The target was a bacterial SprT-like domain-containing protein, and the binder was a nanobody.

Target sequence: MKKEGISLGELKKKLKKWQKNLLLNNWVISLKIVDFKRPDFCQSGDIKVDLKRKKATVLLTSRPFRDEEKVILHELVHLLLWDFDHFCERLALKHSRPMQGDHDKYFGKLEKQVSQLTEIYYFNYKKRTGSKT

Starting nanobody sequence: QVQLQESGGGSVQPGGSLTLSCAASGYTDSIAAMGWFRQAPGKENEGVAAIELRFGAITYADSVKGRFTISRDNAKDTVYLRMNSLKPEDTAIYYCASIVARRSERREWFYWGQGTQVTVSS

Computed backbone of the complex, before any changes:
């Protein structure tokens, strides 16, 4: 499956670049363009992780949108935090019947932090490459 | 939790325009997407438009493409549905809804507004 407007080859170059910048070279990371099966909502991306094999797949929607590079980076930041995130989720939600508000708070804080780190890495990369000369 | 409050409904003639607003409050960091659904009398609830808040991916129902525009105010947790070229078949109660941030396979439209009536007189 191919994504209109930007080549799969360009997207794979962006993945490899950010994998290096995040020091994730001990992972085998692939990229797939997928048709997420929800007709009512367009998810921009996802990541599937096999911790045992140190393999991951970044998924991008086939539907048009912008900021594909930031989505790739965002999913790699989730990978960077994977063990900590899943440990914290188990700790925070260890009650036999956690309240809906507890789930909302955990994932809201996680996504806010991942988004902030994504902007920090993206901005710092752009600043470094833009200011060299 | 999240509370959603719609506004902007009303009556218009065919070909008219309306803009709906949905303001989110509460733990809005938990919101991954917001959208609009509608239910006409005797019909099932149908998705109209949705926007992913982080990266702005947008979905429209085929029946509204080119006529309706969903957008977000980046300074507020507010989503708009601009409805142009309204037709009698657009008459419905319009509901704002949100998907909470969860692992992808467990995302559902969980929080709902009370609805706002849109009437397009024939």
């Amino acid at each position: 499956m191919k994504k209109e407007g930007i080549s799969l080859g360009e997207l794979k170059k962006k993945l490899k670049k950010w994998q290096k910048n995040l020091l994730l070279n001990n992972w085998v990371i692939s990229l797939k363009i997928v048709d997420f099966k929800r007709p009512d909502f367009c998810q921009s991306g996802d990541i599937k992780v096999d911790l045992k094999r140190k393999k991951a797949t970044v998924l991008l929607t086939s539907r048009p949108f912008r900021d594909e590079e930031k989505v790739i980076l965002h999913e790699l930041v989730h990978l960077l935090l994977w063990d900590f995130d899943h440990f914290c989720e188990r700790l925070a939600l260890k009650h036999s019947r956690p309240m809906q508000g507890d789930h909302d708070k955990y994932f809201g804080k996680l996504e806010k932090q991942v988004s902030q780190l994504t902007e920090i890495y993206y901005f710092n990369y752009k600043k470094r490459t833009g200011s060299k000369t | 939790q999240v509370q959603l409050q719609e506004s902007g409904g009303g009556s218009v003639q065919p070909g008219g325009s309306l803009t709906l607003s949905c303001a989110a409050s509460g733990y809005t960091d938990s919101i991954a997407a917001m959208g609009w659904f509608r239910q006409a009398p005797g019909k099932e609830n149908e998705g109209v438009a949705a926007i992913e808040l982080r990266f702005g991916a947008i979905t429209y129902a085929d029946s509204v493409k080119g006529r309706f525009t969903i957008s977000r105010d980046n300074a507020k947790d507010t989503v708009y549905l601009r409805m142009n070229s309204l037709k009698p078949e657009d008459t419905a109660i319009y509901y704002c809804a949100s998907i909470v941030a969860r692992r992808s396979e467990r995302r559902e439209w969980f929080y709902w507004g009370q609805g706002t009536q849109v009437t397009v007189s024939s």

The site comprised a loop around target Phe41 and helices bearing His74, Asp104, Phe107 and Glu111. Numbering was sequential along each chain, not by an antibody scheme. Every structure and binding outcome here was computed, not measured. Each mutation was made on the running best and discarded unless stated otherwise.

## Variant 1

Binder Arg54, in CDR2, packed against target His74 and Glu111, salt-bridged Glu111 and hydrogen-bonded Ser115. When p.Arg54Ser was compared with the running best, predicted binding heavily favored the running best. No reliable complex emerged; serine was probably too small to fill this space.

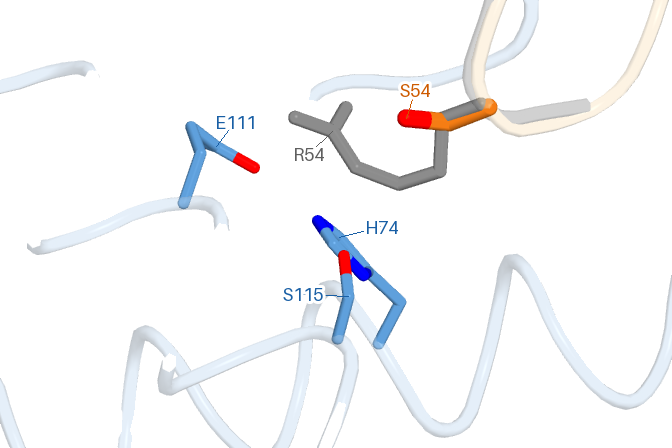
p.Arg54Ser with target His74, Glu111 and Ser115 (old side chain gray, new orange, target blue). Here and below, any dashes link polar atoms that lie close in one sampled model; only those that persist from model to model count as bonds in the text.

## Variant 2

In CDR3, p.Phe110Ser removed a ring that lay against target Gln100. The mutation tended to improve predicted binding and was carried forward. Serine only grazed Gln100, and binder Thr59 left target Asp40, so the contacts did not explain the gain.

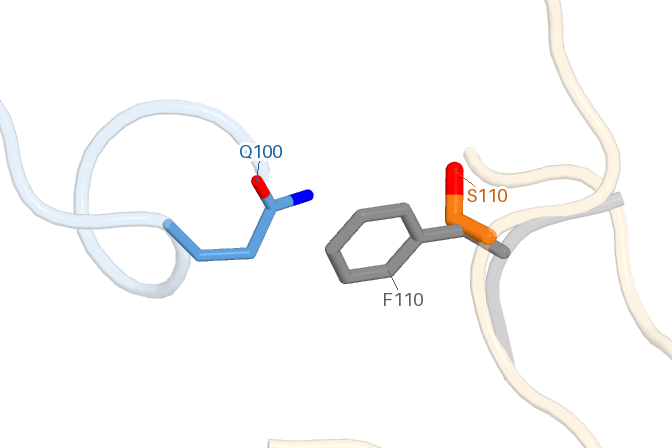
p.Phe110Ser with target Gln100.

## Variant 3

The CDR2 mutation p.Phe55Leu replaced a ring nestled among target Ser44, Phe65, Lys70, Val71 and His74. In predicted binding, the variant greatly underperformed the running best. Leucine kept only the last three contacts, and binder Tyr111 lost its hydrogen bond to target Asp104. The pocket apparently needed a broad, flat side chain.

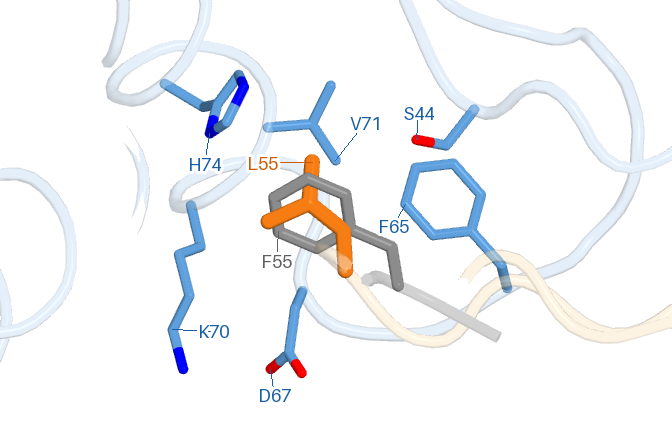
p.Phe55Leu with target Ser44, Phe65, Lys70, Val71 and His74.

## Variant 4

Binder Glu52, in CDR2, packed on target Phe41 and Ser44 and hydrogen-bonded both the backbone and side chain of Ser44. Predicted binding under p.Glu52Lys was severely impaired. The binder could not be placed with confidence, perhaps because lysine cannot accept those hydrogen bonds.

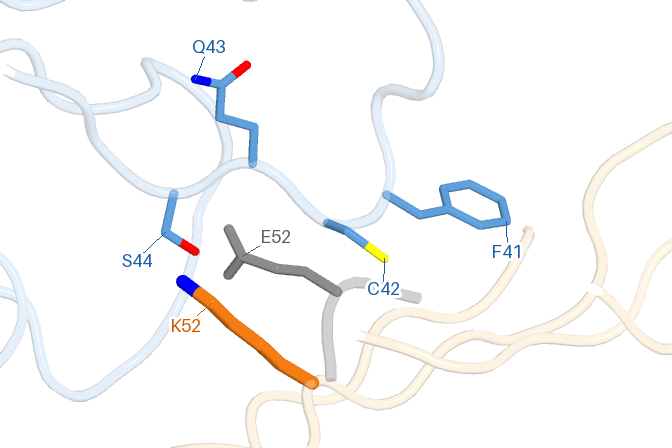
p.Glu52Lys with target Phe41 and Ser44.

## Variant 5

The mutation p.Phe55Gln put a polar amide in place of the ring between target Ser44, Phe65, Lys70, Val71 and His74. The running best held a large advantage in predicted binding. Glutamine touched only Val71, and binder Thr59 lost its bond to the target Cys42 backbone, again suggesting that aromatic packing mattered.

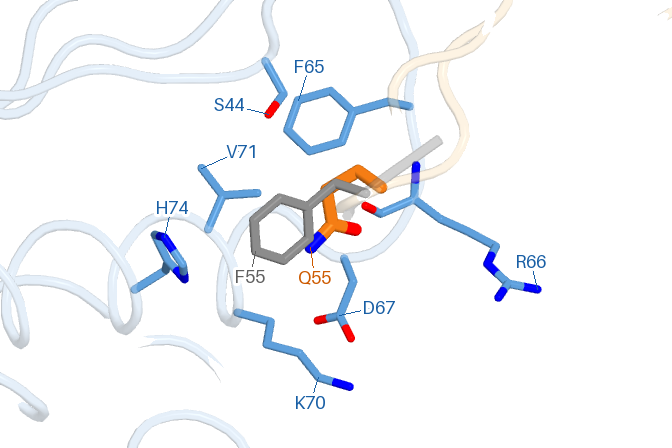
p.Phe55Gln with target Ser44, Phe65, Lys70, Val71 and His74.

## Variant 6

Next, p.Glu52Asp shortened the acid that contacted target Phe41 and Ser44. It tended to worsen predicted binding sharply. Aspartate retained Phe41 and one hydrogen bond to Ser44 but lost the backbone bond, implying that charge without glutamate's reach was insufficient.

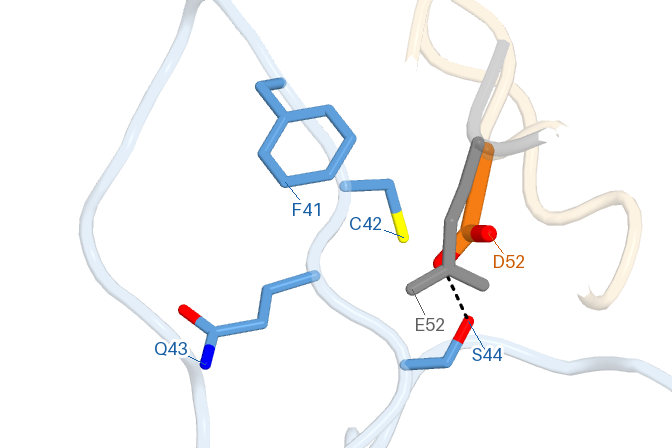
p.Glu52Asp with target Phe41 and Ser44.

## Variant 7

Binder Ser30, in CDR1, rested against target Asp104. The p.Ser30Pro variant fell far behind the running best in predicted binding. Proline met target Gly108 and Lys112 instead, while binder Tyr27 left target Lys105 and binder Asp29 lost its salt bridge to Lys112. The rigid ring probably displaced the loop.

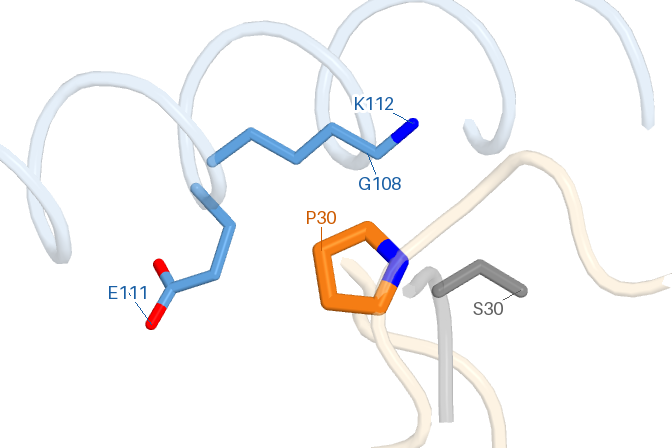
p.Ser30Pro with target Gly108 and Lys112, the old binder overlaid on the new pose.

## Variant 8

Nearby in CDR1, binder Tyr27 lay across target Asp104 and Lys105. Under p.Tyr27Lys, predicted binding was impaired. Lysine found no stable partner, plausibly because it lacked the ring's surface and shared the charge of Lys105.

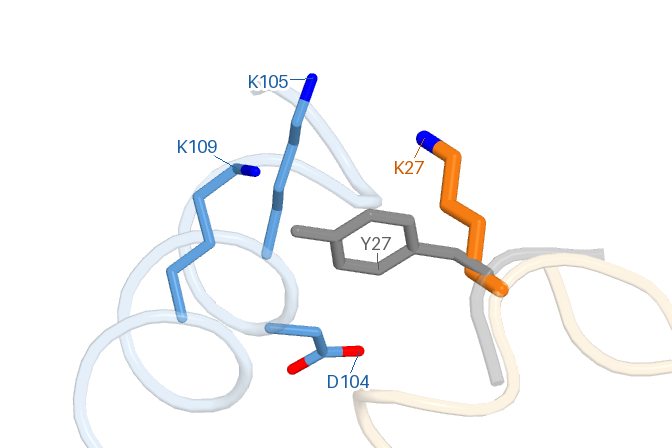
p.Tyr27Lys with target Asp104, Lys105 and Lys109.

## Variant 9

The CDR3 mutation p.Val100Pro altered a residue that only brushed target Asp104. The advantage in predicted binding went to the variant, which became the running best. Proline was equally peripheral, but binder Tyr111 gained packing and a hydrogen bond with target Gln100. A stiffer backbone may have steadied the loop.

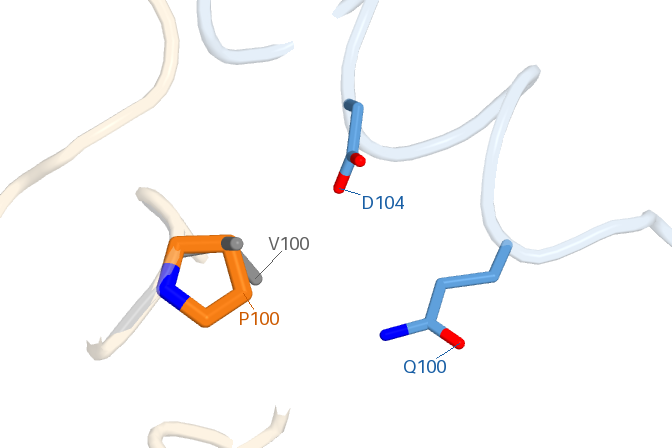
p.Val100Pro with target Gln100 and Asp104.

## Variant 10

In CDR3, p.Ala101Phe enlarged a small side chain that touched target Phe107. It tended to strengthen predicted binding and was retained. The ring packed on both Phe107 and Glu111, probably covering helical surface that alanine could not reach.

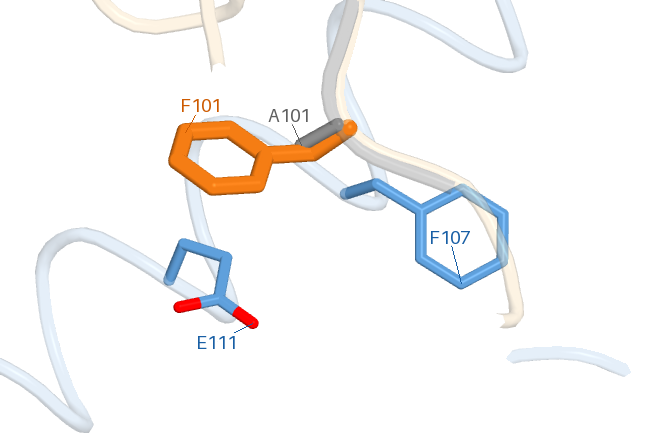
p.Ala101Phe with target Phe107 and Glu111.

## Variant 11

The mutation p.Arg54Lys exchanged the base that contacted target His74, Glu111 and Ser115 for another. The variant roughly matched the running best in predicted binding. Lysine kept His74 and the Ser115 hydrogen bond but not the Glu111 salt bridge, which therefore seemed dispensable.

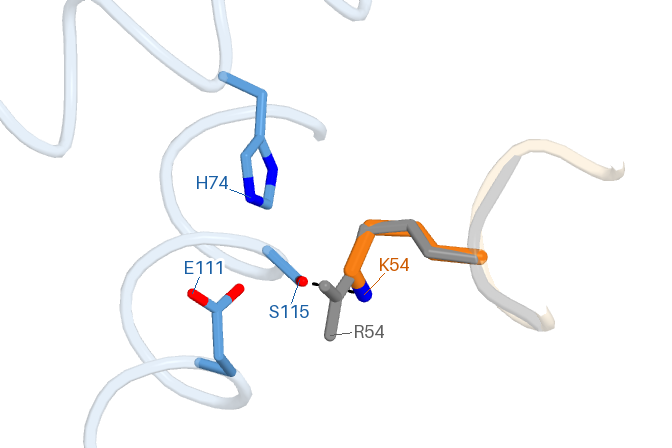
p.Arg54Lys with target His74, Glu111 and Ser115.

## Variant 12

Binder Phe101 now covered target Phe107 and Glu111. With p.Phe101Asp, predicted binding was greatly weakened. Aspartate touched both residues but brought a negative charge close to Glu111, likely adding repulsion while removing hydrophobic surface.

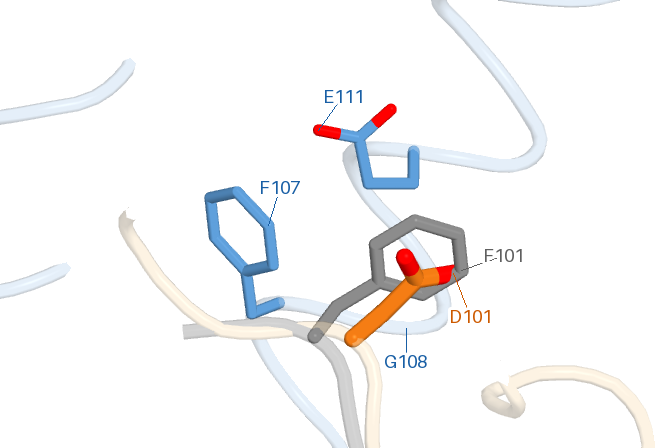
p.Phe101Asp with target Phe107 and Glu111.

## Variant 13

Binder Trp109, in CDR3, packed on and hydrogen-bonded target Asp40. Against p.Trp109Gln, the running best led by a wide margin in predicted binding. Glutamine made no lasting contact. Binder Phe37 and Ala50 moved against target Phe41 as binder Glu52 left it, and binder Thr59 and Arg102 lost bonds to the target backbone. The bulky indole had probably helped set the binder's orientation.

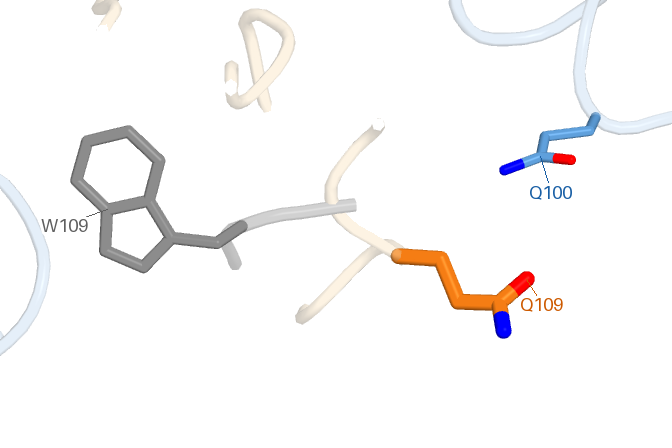
p.Trp109Gln with target Gln100, the old binder overlaid on the new pose.

## Variant 14

The mutation p.Ser30Arg lengthened the side chain resting on target Asp104 and made it basic. It tended to weaken predicted binding. Arginine packed on Asp104 and Lys105, but binder Tyr27 lost both, and the salt bridge from binder Asp29 to target Lys112 broke. Arginine seemed to crowd out its neighbors.

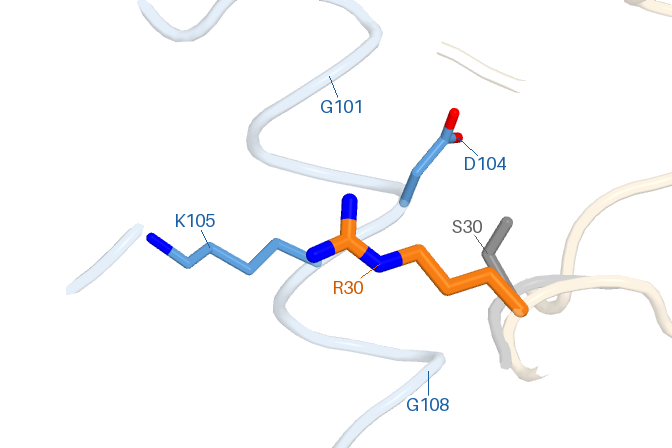
p.Ser30Arg with target Asp104 and Lys105.

## Variant 15

With p.Arg54Met, an uncharged chain replaced the arginine contacting target His74, Glu111 and Ser115. The variant's predicted binding paralleled that of the running best. Methionine kept only the His74 packing, suggesting that bulk counted for more than polar bonds here.

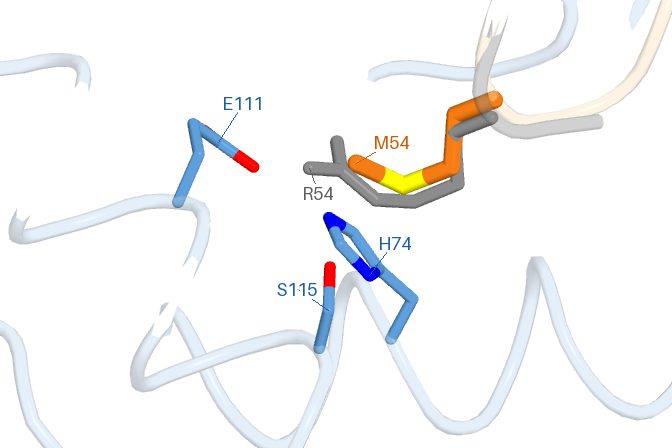
p.Arg54Met with target His74, Glu111 and Ser115.

## Variant 16

The mutation p.Ser30Ile put a branched, hydrophobic residue where serine met target Asp104. Predicted binding was badly impaired. Isoleucine still touched Asp104, but binder Tyr27 no longer did, and binder Arg102 lost target His103 and its bond to the Gln100 backbone. The position apparently had little spare room.

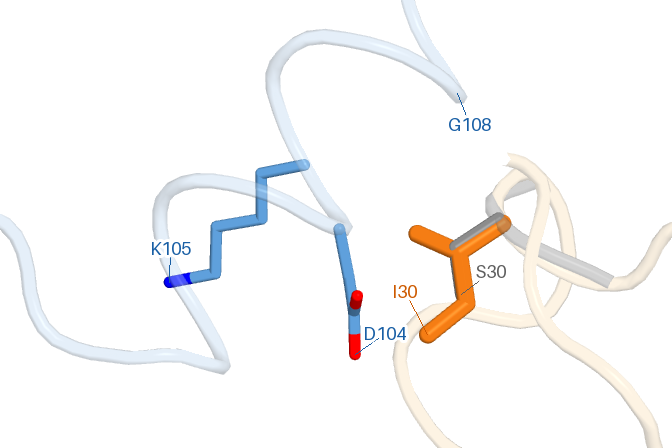
p.Ser30Ile with target Asp104, Lys105 and Gly108.

## Variant 17

The same branched residue, through p.Arg54Ile, replaced the arginine spanning target His74, Glu111 and Ser115. In predicted binding, variant and running best were essentially tied. Isoleucine packed only on Glu111, so no single contact here appeared essential. Serine's smallness may explain its poorer result, although it had been tested before the CDR3 mutations.

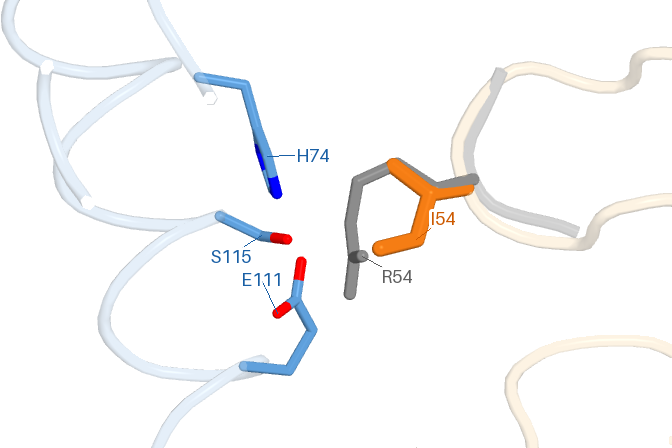
p.Arg54Ile with target His74, Glu111 and Ser115.

## Variant 18

The mutation p.Phe55Tyr added a hydroxyl to the ring lying against target Ser44, Lys70, Val71 and His74. It tended to leave predicted binding unchanged. Tyrosine lost Ser44 but gained a hydrogen bond to His74, while binder Arg54 lost His74 and Glu111, and binder Glu52 lost Phe41. Keeping the ring probably sufficed, with the new bond offsetting the losses.

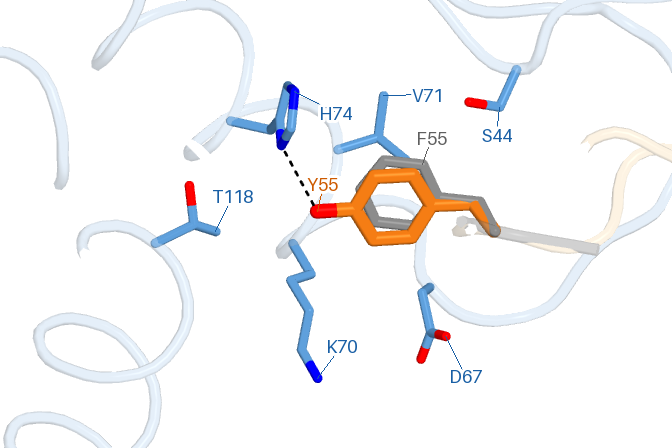
p.Phe55Tyr with target Ser44, Lys70, Val71 and His74.

## Final design and target preferences

The best design carried p.Val100Pro, p.Ala101Phe and p.Phe110Ser. Its interface was modelled with confidence, and its predicted binding far exceeded that of the starting nanobody.

Final sequence: QVQLQESGGGSVQPGGSLTLSCAASGYTDSIAAMGWFRQAPGKENEGVAAIELRFGAITYADSVKGRFTISRDNAKDTVYLRMNSLKPEDTAIYYCASIPFRRSERREWSYWGQGTQVTVSS

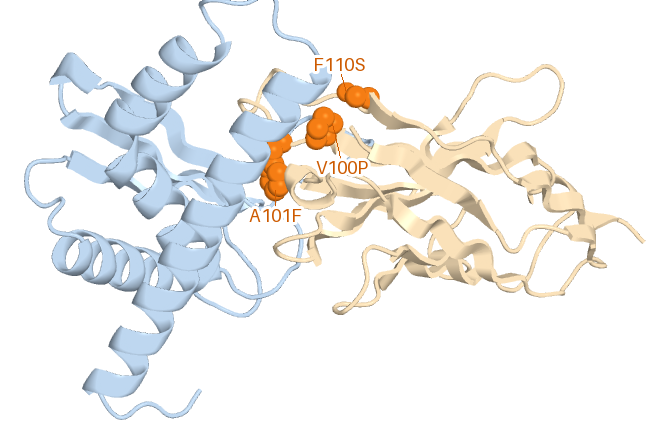
The final complex, with the target pale blue, the binder pale orange and the mutated side chains as orange spheres.

The predictions favored aromatic binder residues at four places: Phe or Tyr55 beside target Val71 and His74, Phe101 on Phe107 and Glu111, Trp109 on Asp40, and Tyr27 on Asp104 and Lys105. They also favored full-length Glu52 against target Ser44, a small serine at binder position 30, and Pro100 and Ser110 at the edge of the interface. Binder position 54 accepted sizable side chains, basic or hydrophobic. Binder Arg102 salt-bridged target Asp104, and Arg103 bridged Asp85 and Glu89, although neither arginine was varied.

The predictions argued against removing those four rings, shortening or reversing the charge of Glu52, placing proline or bulk at position 30, shrinking position 54 to serine, and putting an acid at position 101 beside target Glu111.